Client: A tyrosine on one strand of my target, a TusA family sulfurtransferase from Gammaproteobacteria, lies in the middle of the site my nanobody covers.

The target sequence is: MTAPTTVDARGLLCPMPVIRVQDKARGLSSGSRLELLATDAGVHVDVPAWCRVHGHVVKACYEQDGEISMLIELGGALPGNNP

The starting nanobody is: EVQLLESGGGLVQAGDSLRLSCAASGRTLSDDAMGWFRQAPGKEREFVAAISWVIGRPYYADSVKGRFTISRDNAKNTVYLQMNSLKPEDTAIYYCAAPKNPIAKKVDRAEDYAYWGQGTQVTVSS

Here is the predicted structure of the unmutated complex.
Amino acid sequence: MTAPTTVDARGLLCPMPVIRVQDKARGLSSGSRLELLATDAGVHVDVPAWCRVHGHVVKACYEQDGEISMLIELGGALPGNNP
Amino acid sequence: EVQLLESGGGLVQAGDSLRLSCAASGRTLSDDAMGWFRQAPGKEREFVAAISWVIGRPYYADSVKGRFTISRDNAKNTVYLQMNSLKPEDTAIYYCAAPKNPIAKKVDRAEDYAYWGQGTQVTVSS
Repeated sequence: MTAPTTVDARGLLCPMPVIRVQDKARGLSSGSRLELLATDAGVHVDVPAWCRVHGHVVKACYEQDGEISMLIELGGALPGNNP
Repeated sequence: EVQLLESGGGLVQAGDSLRLSCAASGRTLSDDAMGWFRQAPGKEREFVAAISWVIGRPYYADSVKGRFTISRDNAKNTVYLQMNSLKPEDTAIYYCAAPKNPIAKKVDRAEDYAYWGQGTQVTVSS
């Protein structure tokens, strides 16, 4: 199992964490895993929404002291959509 | 169904080290975290450290940062807590725990954990 690629978006406000995740996802294949680090609570809404549109899944989400770690698994169920 | 078994506790002197182990059974490696909590007599259960299985990202209580190190061995379904520079204040029963659900959980909240071991005693004498 390949270790997830980390996207560090701590300190960034929406929509920047989702944009950073989307940019990183473009270089990765279906089944790849990403860890998003964020501090803007808006990722709890924005990232699952982005995942639903693109066929991705949030696999885990933990936080401590306002720092959020989301594990995202990239899908390929919607090949006509860009990541 | 998850079953958790702690080991490695004991009686040591201040400044000594101990390594605790928590073996998980009845689960496959997943995206869940595993945490260590401790409870001293007459006190509430307190967060110590946690680590996620897949990412391996460690989390620590401020009181143990720099002294304790959490790690995991995915092949053995085991989490370790290396405790260095032990102080009498570290005396407690140490419990490992696993959450109900890996999504939207605060890693340092005991109420977010559903599965608990029976605990291992750590006693640090001065």

Consultant: That is target Tyr62, numbering each chain sequentially rather than by an antibody scheme. The nanobody's CDR3 runs alongside it, making backbone hydrogen bonds with target Cys61 and Glu63, while CDR1 and CDR2 reach across neighboring strands. All the structures and binding effects here are computed, and it would take experiments to confirm them. Each round mutates the parent sequence, meaning the best nanobody so far.

Client: Take Asp31→Tyr + Arg57→Gln + Tyr59→Arg. In CDR1, Asp31 forms a salt bridge with target Arg33 and touches Leu71. In CDR2, Arg57 pairs with target Glu35 and rests on Leu37, and Tyr59 lies against target Gln64.

Consultant: Predicted binding is greatly reduced, and the parent stays. No reliable pose emerges, so there are no new contacts to read. Giving up two salt bridges may be costly, but the three mutations cannot be judged separately.

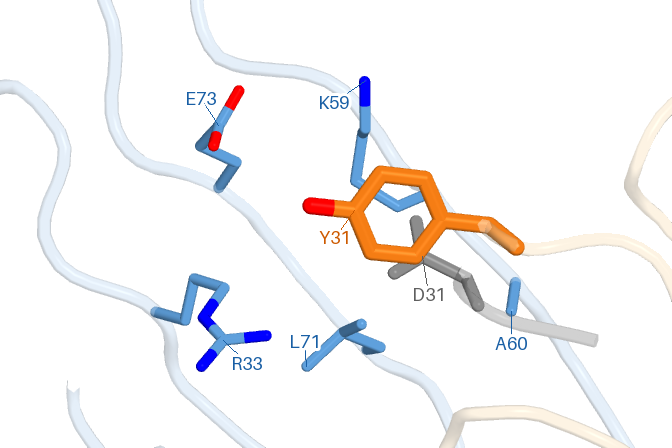
Asp31→Tyr near target Arg33 and Leu71, with the old side chain gray, the new one orange and target residues blue. In every panel, a dashed line is a polar contact in that particular model; the discussion ignores those that don't recur across predictions.

Client: What about Lys105→Ile in CDR3? The lysine packs against target Tyr62, and its backbone bonds to Cys61 and Glu63.

Consultant: This improves predicted binding and becomes the parent sequence. Isoleucine keeps all those contacts, and nanobody Asp31 and Ser52 now also reach target Tyr62. A branched hydrophobic side chain probably suits both the aromatic ring and the extended backbone better than a flexible, charged one.

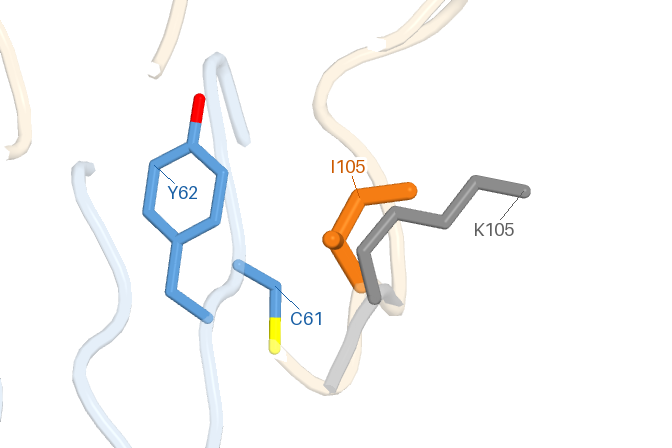
Lys105→Ile beside target Cys61 and Tyr62.

Client: And Arg57→Asn + Tyr59→Gln + Pro102→Phe? The first two hold target Glu35, Leu37 and Gln64. Pro102, in CDR3, sits on target Ala60 and Tyr62 and makes a backbone bond with Cys61.

Consultant: The combination sharply reduces predicted binding and is dropped. The nanobody has no dependable placement. Shortening both CDR2 side chains could be responsible, although the bulky phenylalanine may also contribute.

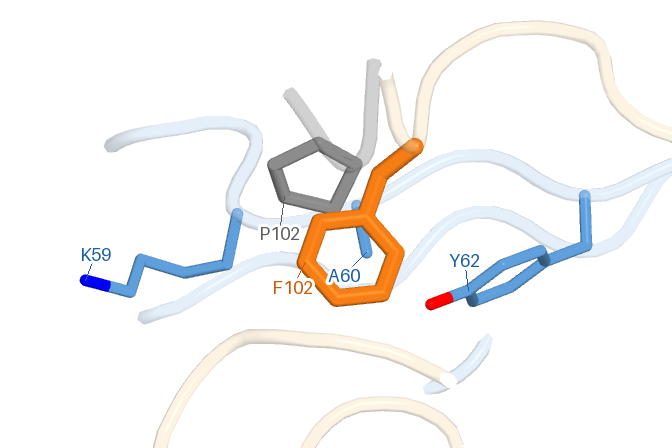
Pro102→Phe near target Lys59, Ala60 and Tyr62.

Client: Ser52 in CDR2 touches target Tyr62. What does Ser52→Asp do?

Consultant: Predicted binding is reduced, so serine stays. Aspartate still touches the ring, and nanobody Ile55 gains contact with target Pro4, but the new negative charge lies close to target Glu35. Repulsion between the two acids is the likely cost.

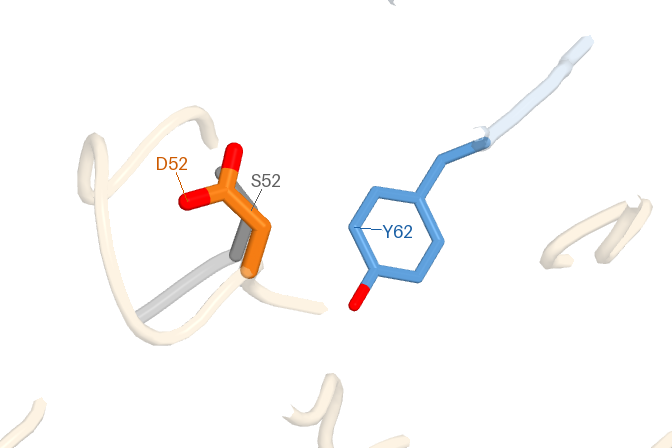
Ser52→Asp beside target Tyr62.

Client: Suppose Arg57→Trp comes alone, replacing the side chain that pairs with target Glu35 and covers Leu37.

Consultant: Predicted binding is heavily reduced, with no trustworthy pose, and the mutation is discarded. Tryptophan offers hydrophobic surface but no positive charge, which suggests that the salt bridge matters here.

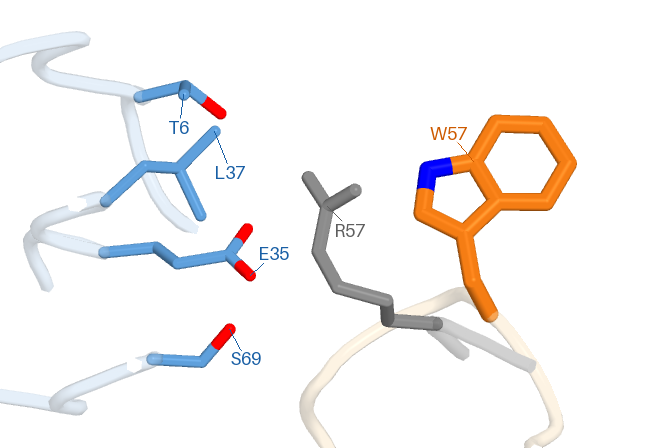
Arg57→Trp near target Glu35, Leu37 and Ser69.

Client: How does Arg57→Tyr fare against those same target residues, Glu35 and Leu37?

Consultant: It also leaves predicted binding much reduced and the pose unresolved. A hydroxyl can in principle hydrogen-bond to glutamate, but a neutral ring appears to be a poor substitute for a flexible cation. Arginine remains.

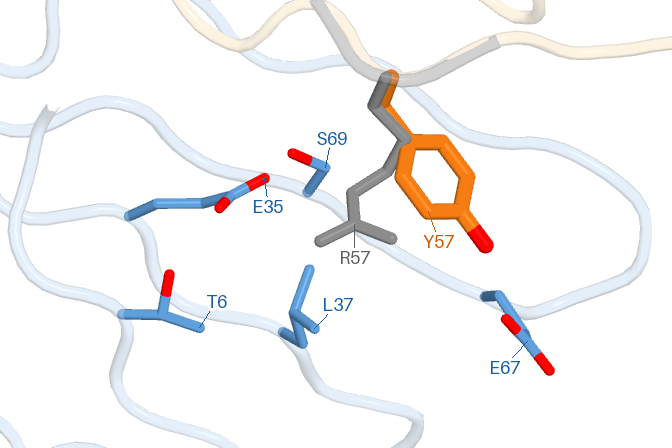
Arg57→Tyr near target Glu35, Leu37 and Glu67.

Client: In the parent's CDR3, Val107 packs against target Tyr62 and Gln64, with a backbone bond to Glu63. What happens with Val107→Leu?

Consultant: Predicted binding is reduced, and valine is retained. Leucine keeps the backbone bond and the tyrosine contact but loses target Gln64. It branches one carbon farther from the backbone, which may fit this stretch of strand less well.

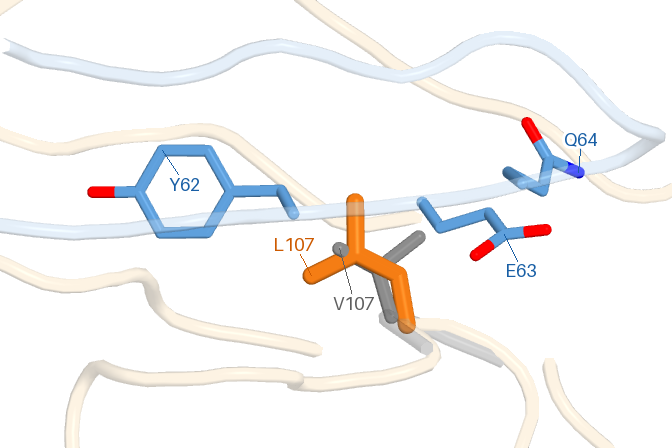
Val107→Leu beside target Tyr62, Glu63 and Gln64.

Client: And Val107→Ile, at the same spot between target Tyr62 and Gln64?

Consultant: Here predicted binding is essentially unchanged, so the parent stands. Isoleucine preserves valine's contacts, though nanobody Lys106 slips off target Glu63. Both valine and isoleucine branch at the beta carbon, so shape seems to count for more than an extra methylene.

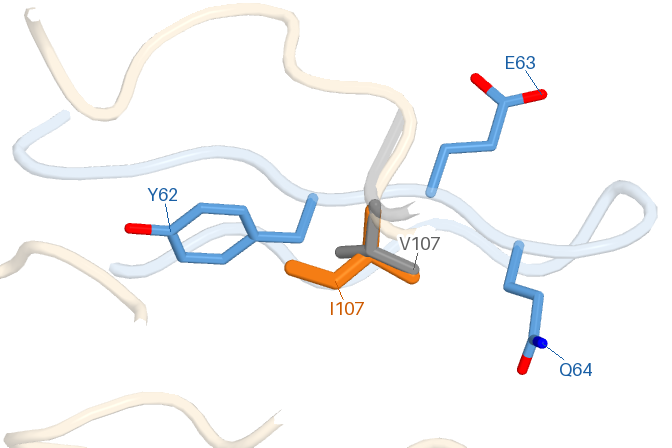
Val107→Ile beside target Tyr62, Glu63 and Gln64.

Client: What of Tyr59→Glu, replacing the ring that lies against target Gln64?

Consultant: A large reduction in predicted binding rules it out, and no convincing pose is found. Glutamate removes a broad packing surface and brings negative charge toward an already acidic region. Either could contribute.

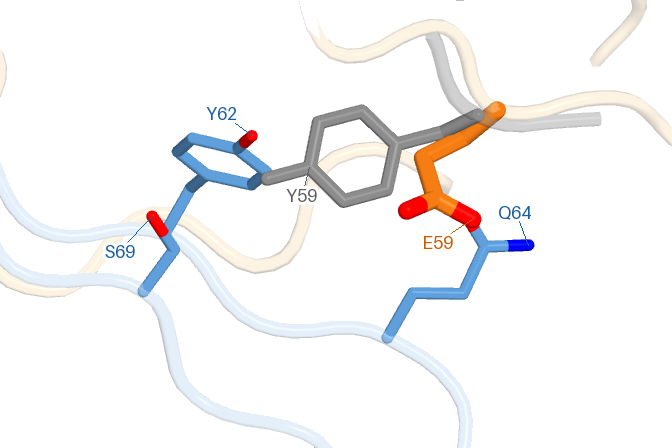
Tyr59→Glu near target Tyr62, Gln64 and Ser69.

Client: Tyr59→Ser exchanges that ring on target Gln64 for a small, neutral side chain. What follows?

Consultant: Predicted binding is again strongly reduced, so tyrosine stays. Serine only grazes target Gln64, and the neighboring framework residue Tyr60 loses its backbone hydrogen bond to that glutamine. Since no charge is added, losing the ring is the likeliest cause shared by both substitutions.

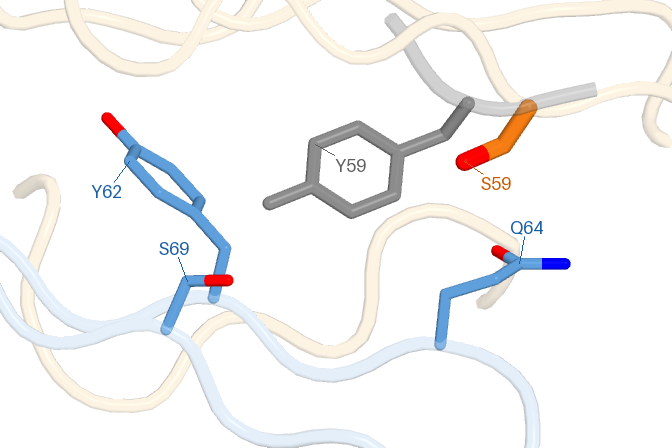
Tyr59→Ser near target Tyr62, Gln64 and Ser69.

Client: Consider Ser52→Asn + Tyr59→Gln + Val107→Ser. Between them, the old side chains cover target Tyr62 and Gln64.

Consultant: Together they reduce predicted binding severely, leaving no credible pose, and none is adopted. Removing Tyr59 might be enough, given the single mutations there, but this round cannot apportion the loss.

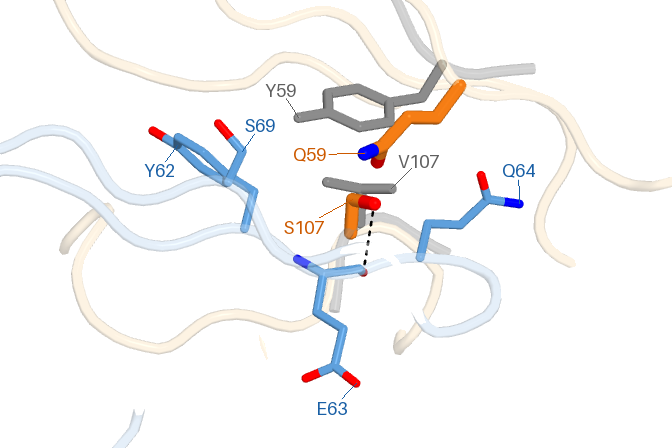
Val107→Ser and Tyr59→Gln near target Tyr62, Glu63 and Gln64.

Client: Ala33 in CDR1 touches target Tyr62 and hydrogen-bonds to it through the backbone. How about Ala33→Leu?

Consultant: Predicted binding is improved, and Leu33 joins Ile105 in the parent sequence. Leucine packs against the tyrosine, while that hydrogen bond disappears, as does the contact between nanobody Lys106 and target Glu63. Fuller coverage of the ring plausibly outweighs those losses.

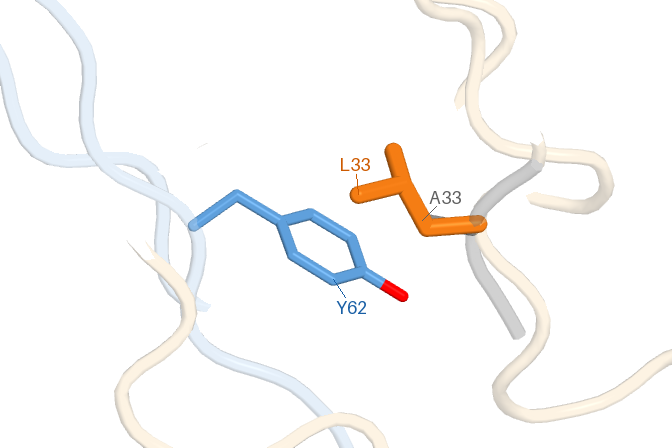
Ala33→Leu beside target Tyr62.

Client: Its neighbor Asp32 only brushes target Tyr62. Does Asp32→Met matter?

Consultant: Predicted binding is about unchanged, and aspartate is kept. Methionine makes equally little contact, so its hydrophobic side chain presumably finds little to bury itself against.

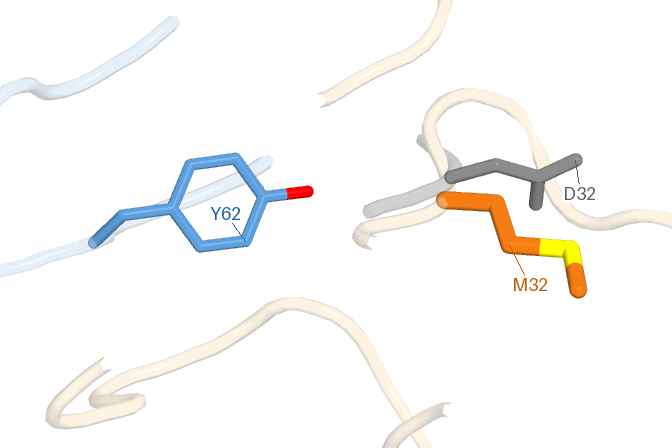
Asp32→Met near target Tyr62.

Client: Then there is Met34→Ile + Val54→Leu + Ala104→Asn. Met34 in CDR1 has no consistent target contact, Val54 in CDR2 touches target Pro4 and Leu71, and Ala104 in CDR3 bonds to target Cys61 through its backbone.

Consultant: The set improves predicted binding, and all three enter the parent sequence. Ile34 still has no steady contact, and Leu54 keeps target Leu71 but leaves Pro4. Asn104 retains the backbone bond and adds a hydrogen bond to His44 on a target helix. That extra anchor is an appealing explanation, but none of the three is tested alone.

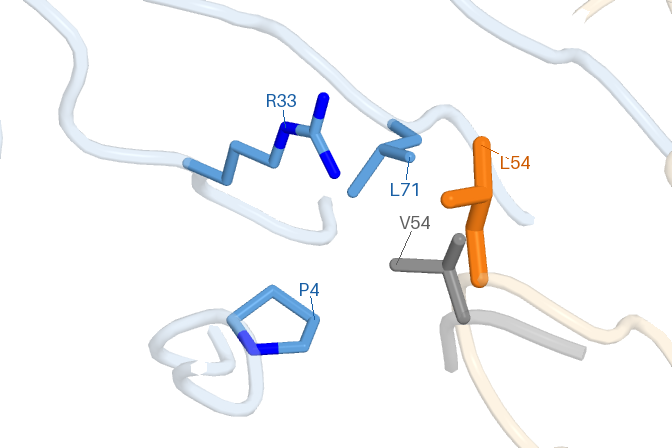
Val54→Leu near target Pro4, Arg33 and Leu71.

Client: What does Pro102→Asn do? The proline contacts target Ala60 and Tyr62 and shares a backbone bond with Cys61.

Consultant: It leaves predicted binding effectively unchanged, and the parent carries on. Asparagine loses the tyrosine but keeps the other two contacts, while nanobody Leu54 picks up target Met1. The backbone bond may matter more here than the proline ring.

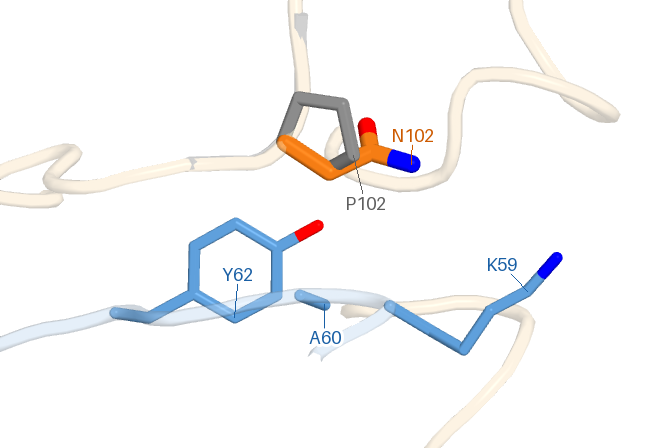
Pro102→Asn near target Lys59, Ala60 and Tyr62.

Client: Leu33 now packs against target Tyr62. What about its isomer, Leu33→Ile?

Consultant: Predicted binding is reduced, so leucine stays. Isoleucine touches the tyrosine and restores the backbone hydrogen bond. Nanobody Asp31 also bonds to that tyrosine and pairs with target Lys59, and Leu54 reaches target Met1. However, nanobody Ile55 comes off the ring. The different branching may disturb packing around it, though the contacts alone do not clearly explain the decline.

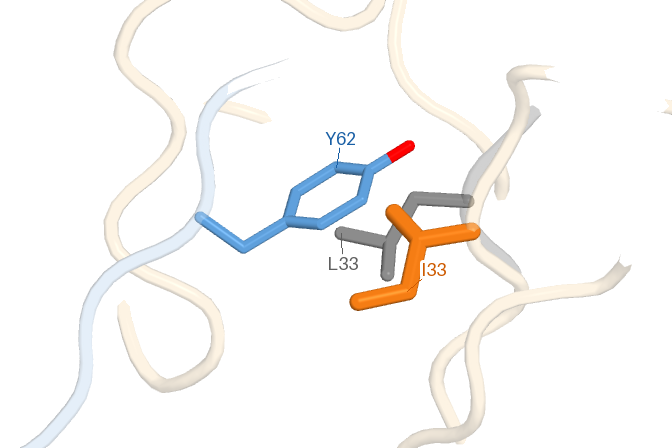
Leu33→Ile beside target Tyr62.

Client: How does Arg57→Val go, with a small hydrophobic residue replacing the partner of target Glu35 and Leu37?

Consultant: It reduces predicted binding and is not kept. Valine makes no lasting target contact, although nanobody Lys106 regains target Glu63. Like the aromatic replacements, it lacks the charge for a salt bridge, and it is probably too short to reach the target's leucine.

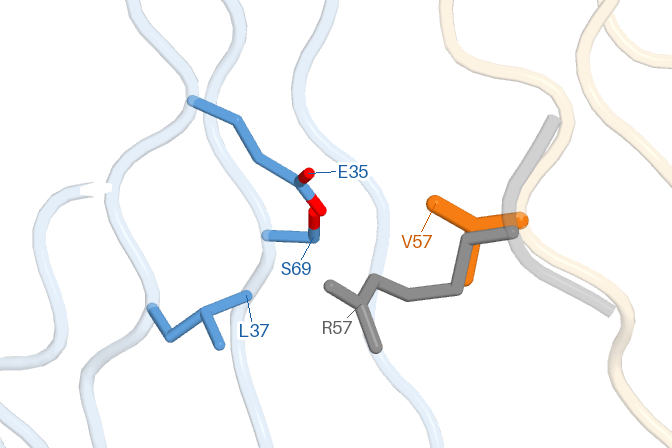
Arg57→Val near target Glu35, Leu37 and Ser69.

Client: Take Leu33→Phe + Leu54→Asp + Val107→Ser. Leu33 rests on target Tyr62 and Leu54 on Leu71, while Val107 now spans target Tyr62, Glu63 and Gln64.

Consultant: Predicted binding is substantially reduced, and the parent holds. Phe33 still meets the tyrosine, Asp54 keeps Leu71 and forms a salt bridge with target Arg33, and Ser107 trades its packing for a hydrogen bond to Gln64. Nanobody Arg57 adds packing against target Glu35, but Ile55 loses target Tyr62 and Asn104 loses target His44. The new polar contacts seem not to repay these losses, though no single mutation can be blamed.

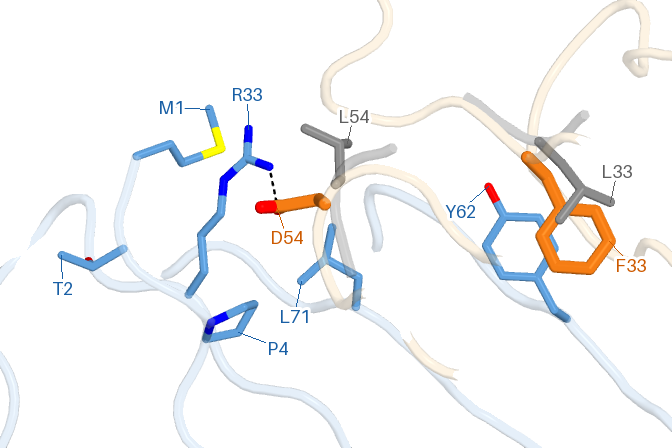
Leu54→Asp and Leu33→Phe near target Arg33, Tyr62 and Leu71.

Client: Lys106 in CDR3 makes only glancing contact with target Glu63. What comes of Lys106→Arg?

Consultant: Predicted binding remains much the same, so lysine stays. Arginine scarcely reaches the glutamate either, and nanobody Val107 loses its packing against it. This position probably contributes little through either side chain.

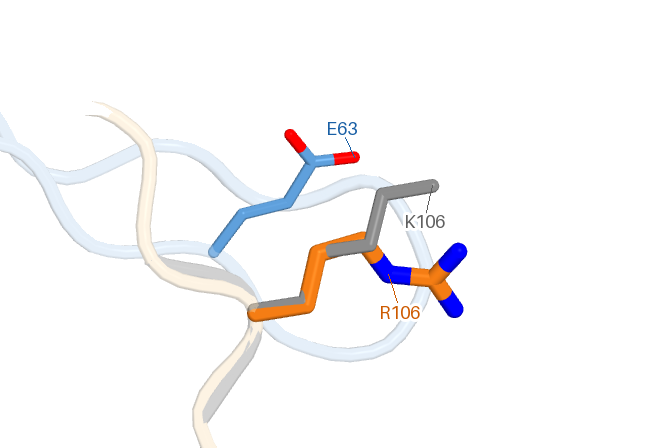
Lys106→Arg near target Glu63.

Client: Which design comes out best overall?

Consultant: The one carrying Ala33→Leu + Met34→Ile + Val54→Leu + Ala104→Asn + Lys105→Ile. Its predicted binding is greatly improved over the start, and its interface is modelled with confidence.

Its sequence is: EVQLLESGGGLVQAGDSLRLSCAASGRTLSDDLIGWFRQAPGKEREFVAAISWLIGRPYYADSVKGRFTISRDNAKNTVYLQMNSLKPEDTAIYYCAAPKNPINIKVDRAEDYAYWGQGTQVTVSS

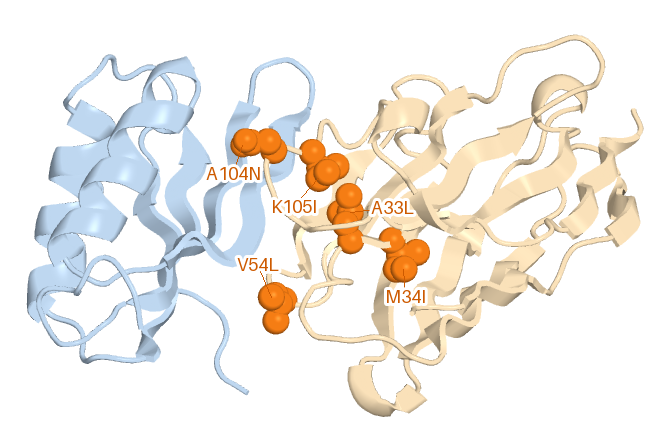
The whole final complex, with the target pale blue, the nanobody pale orange and the side chains that differ from the start as orange spheres.

Client: So what does this target want from a binder?

Consultant: The predictions favor a CDR3 whose backbone pairs with target Cys61 and Glu63, and well-fitted hydrophobic side chains around target Tyr62. In the nanobody, that means isoleucine at 105, leucine at 33, and valine or isoleucine at 107. On the flanks, they favor Arg57 for target Glu35 and Tyr59 for target Gln64. The best design also places Leu54 and Ile55 on target Leu71 and Asn104 against target His44, though their individual worth is unresolved. Nanobody positions 32, 102 and 106 tolerate the single substitutions tried.

The predictions argue against removing the charge at nanobody position 57 or the ring at 59, putting an acid at 52 near target Glu35, and treating leucine and isoleucine as interchangeable at 33 or 107. They also disfavor combinations that gain polar contacts at the expense of packing around target Tyr62.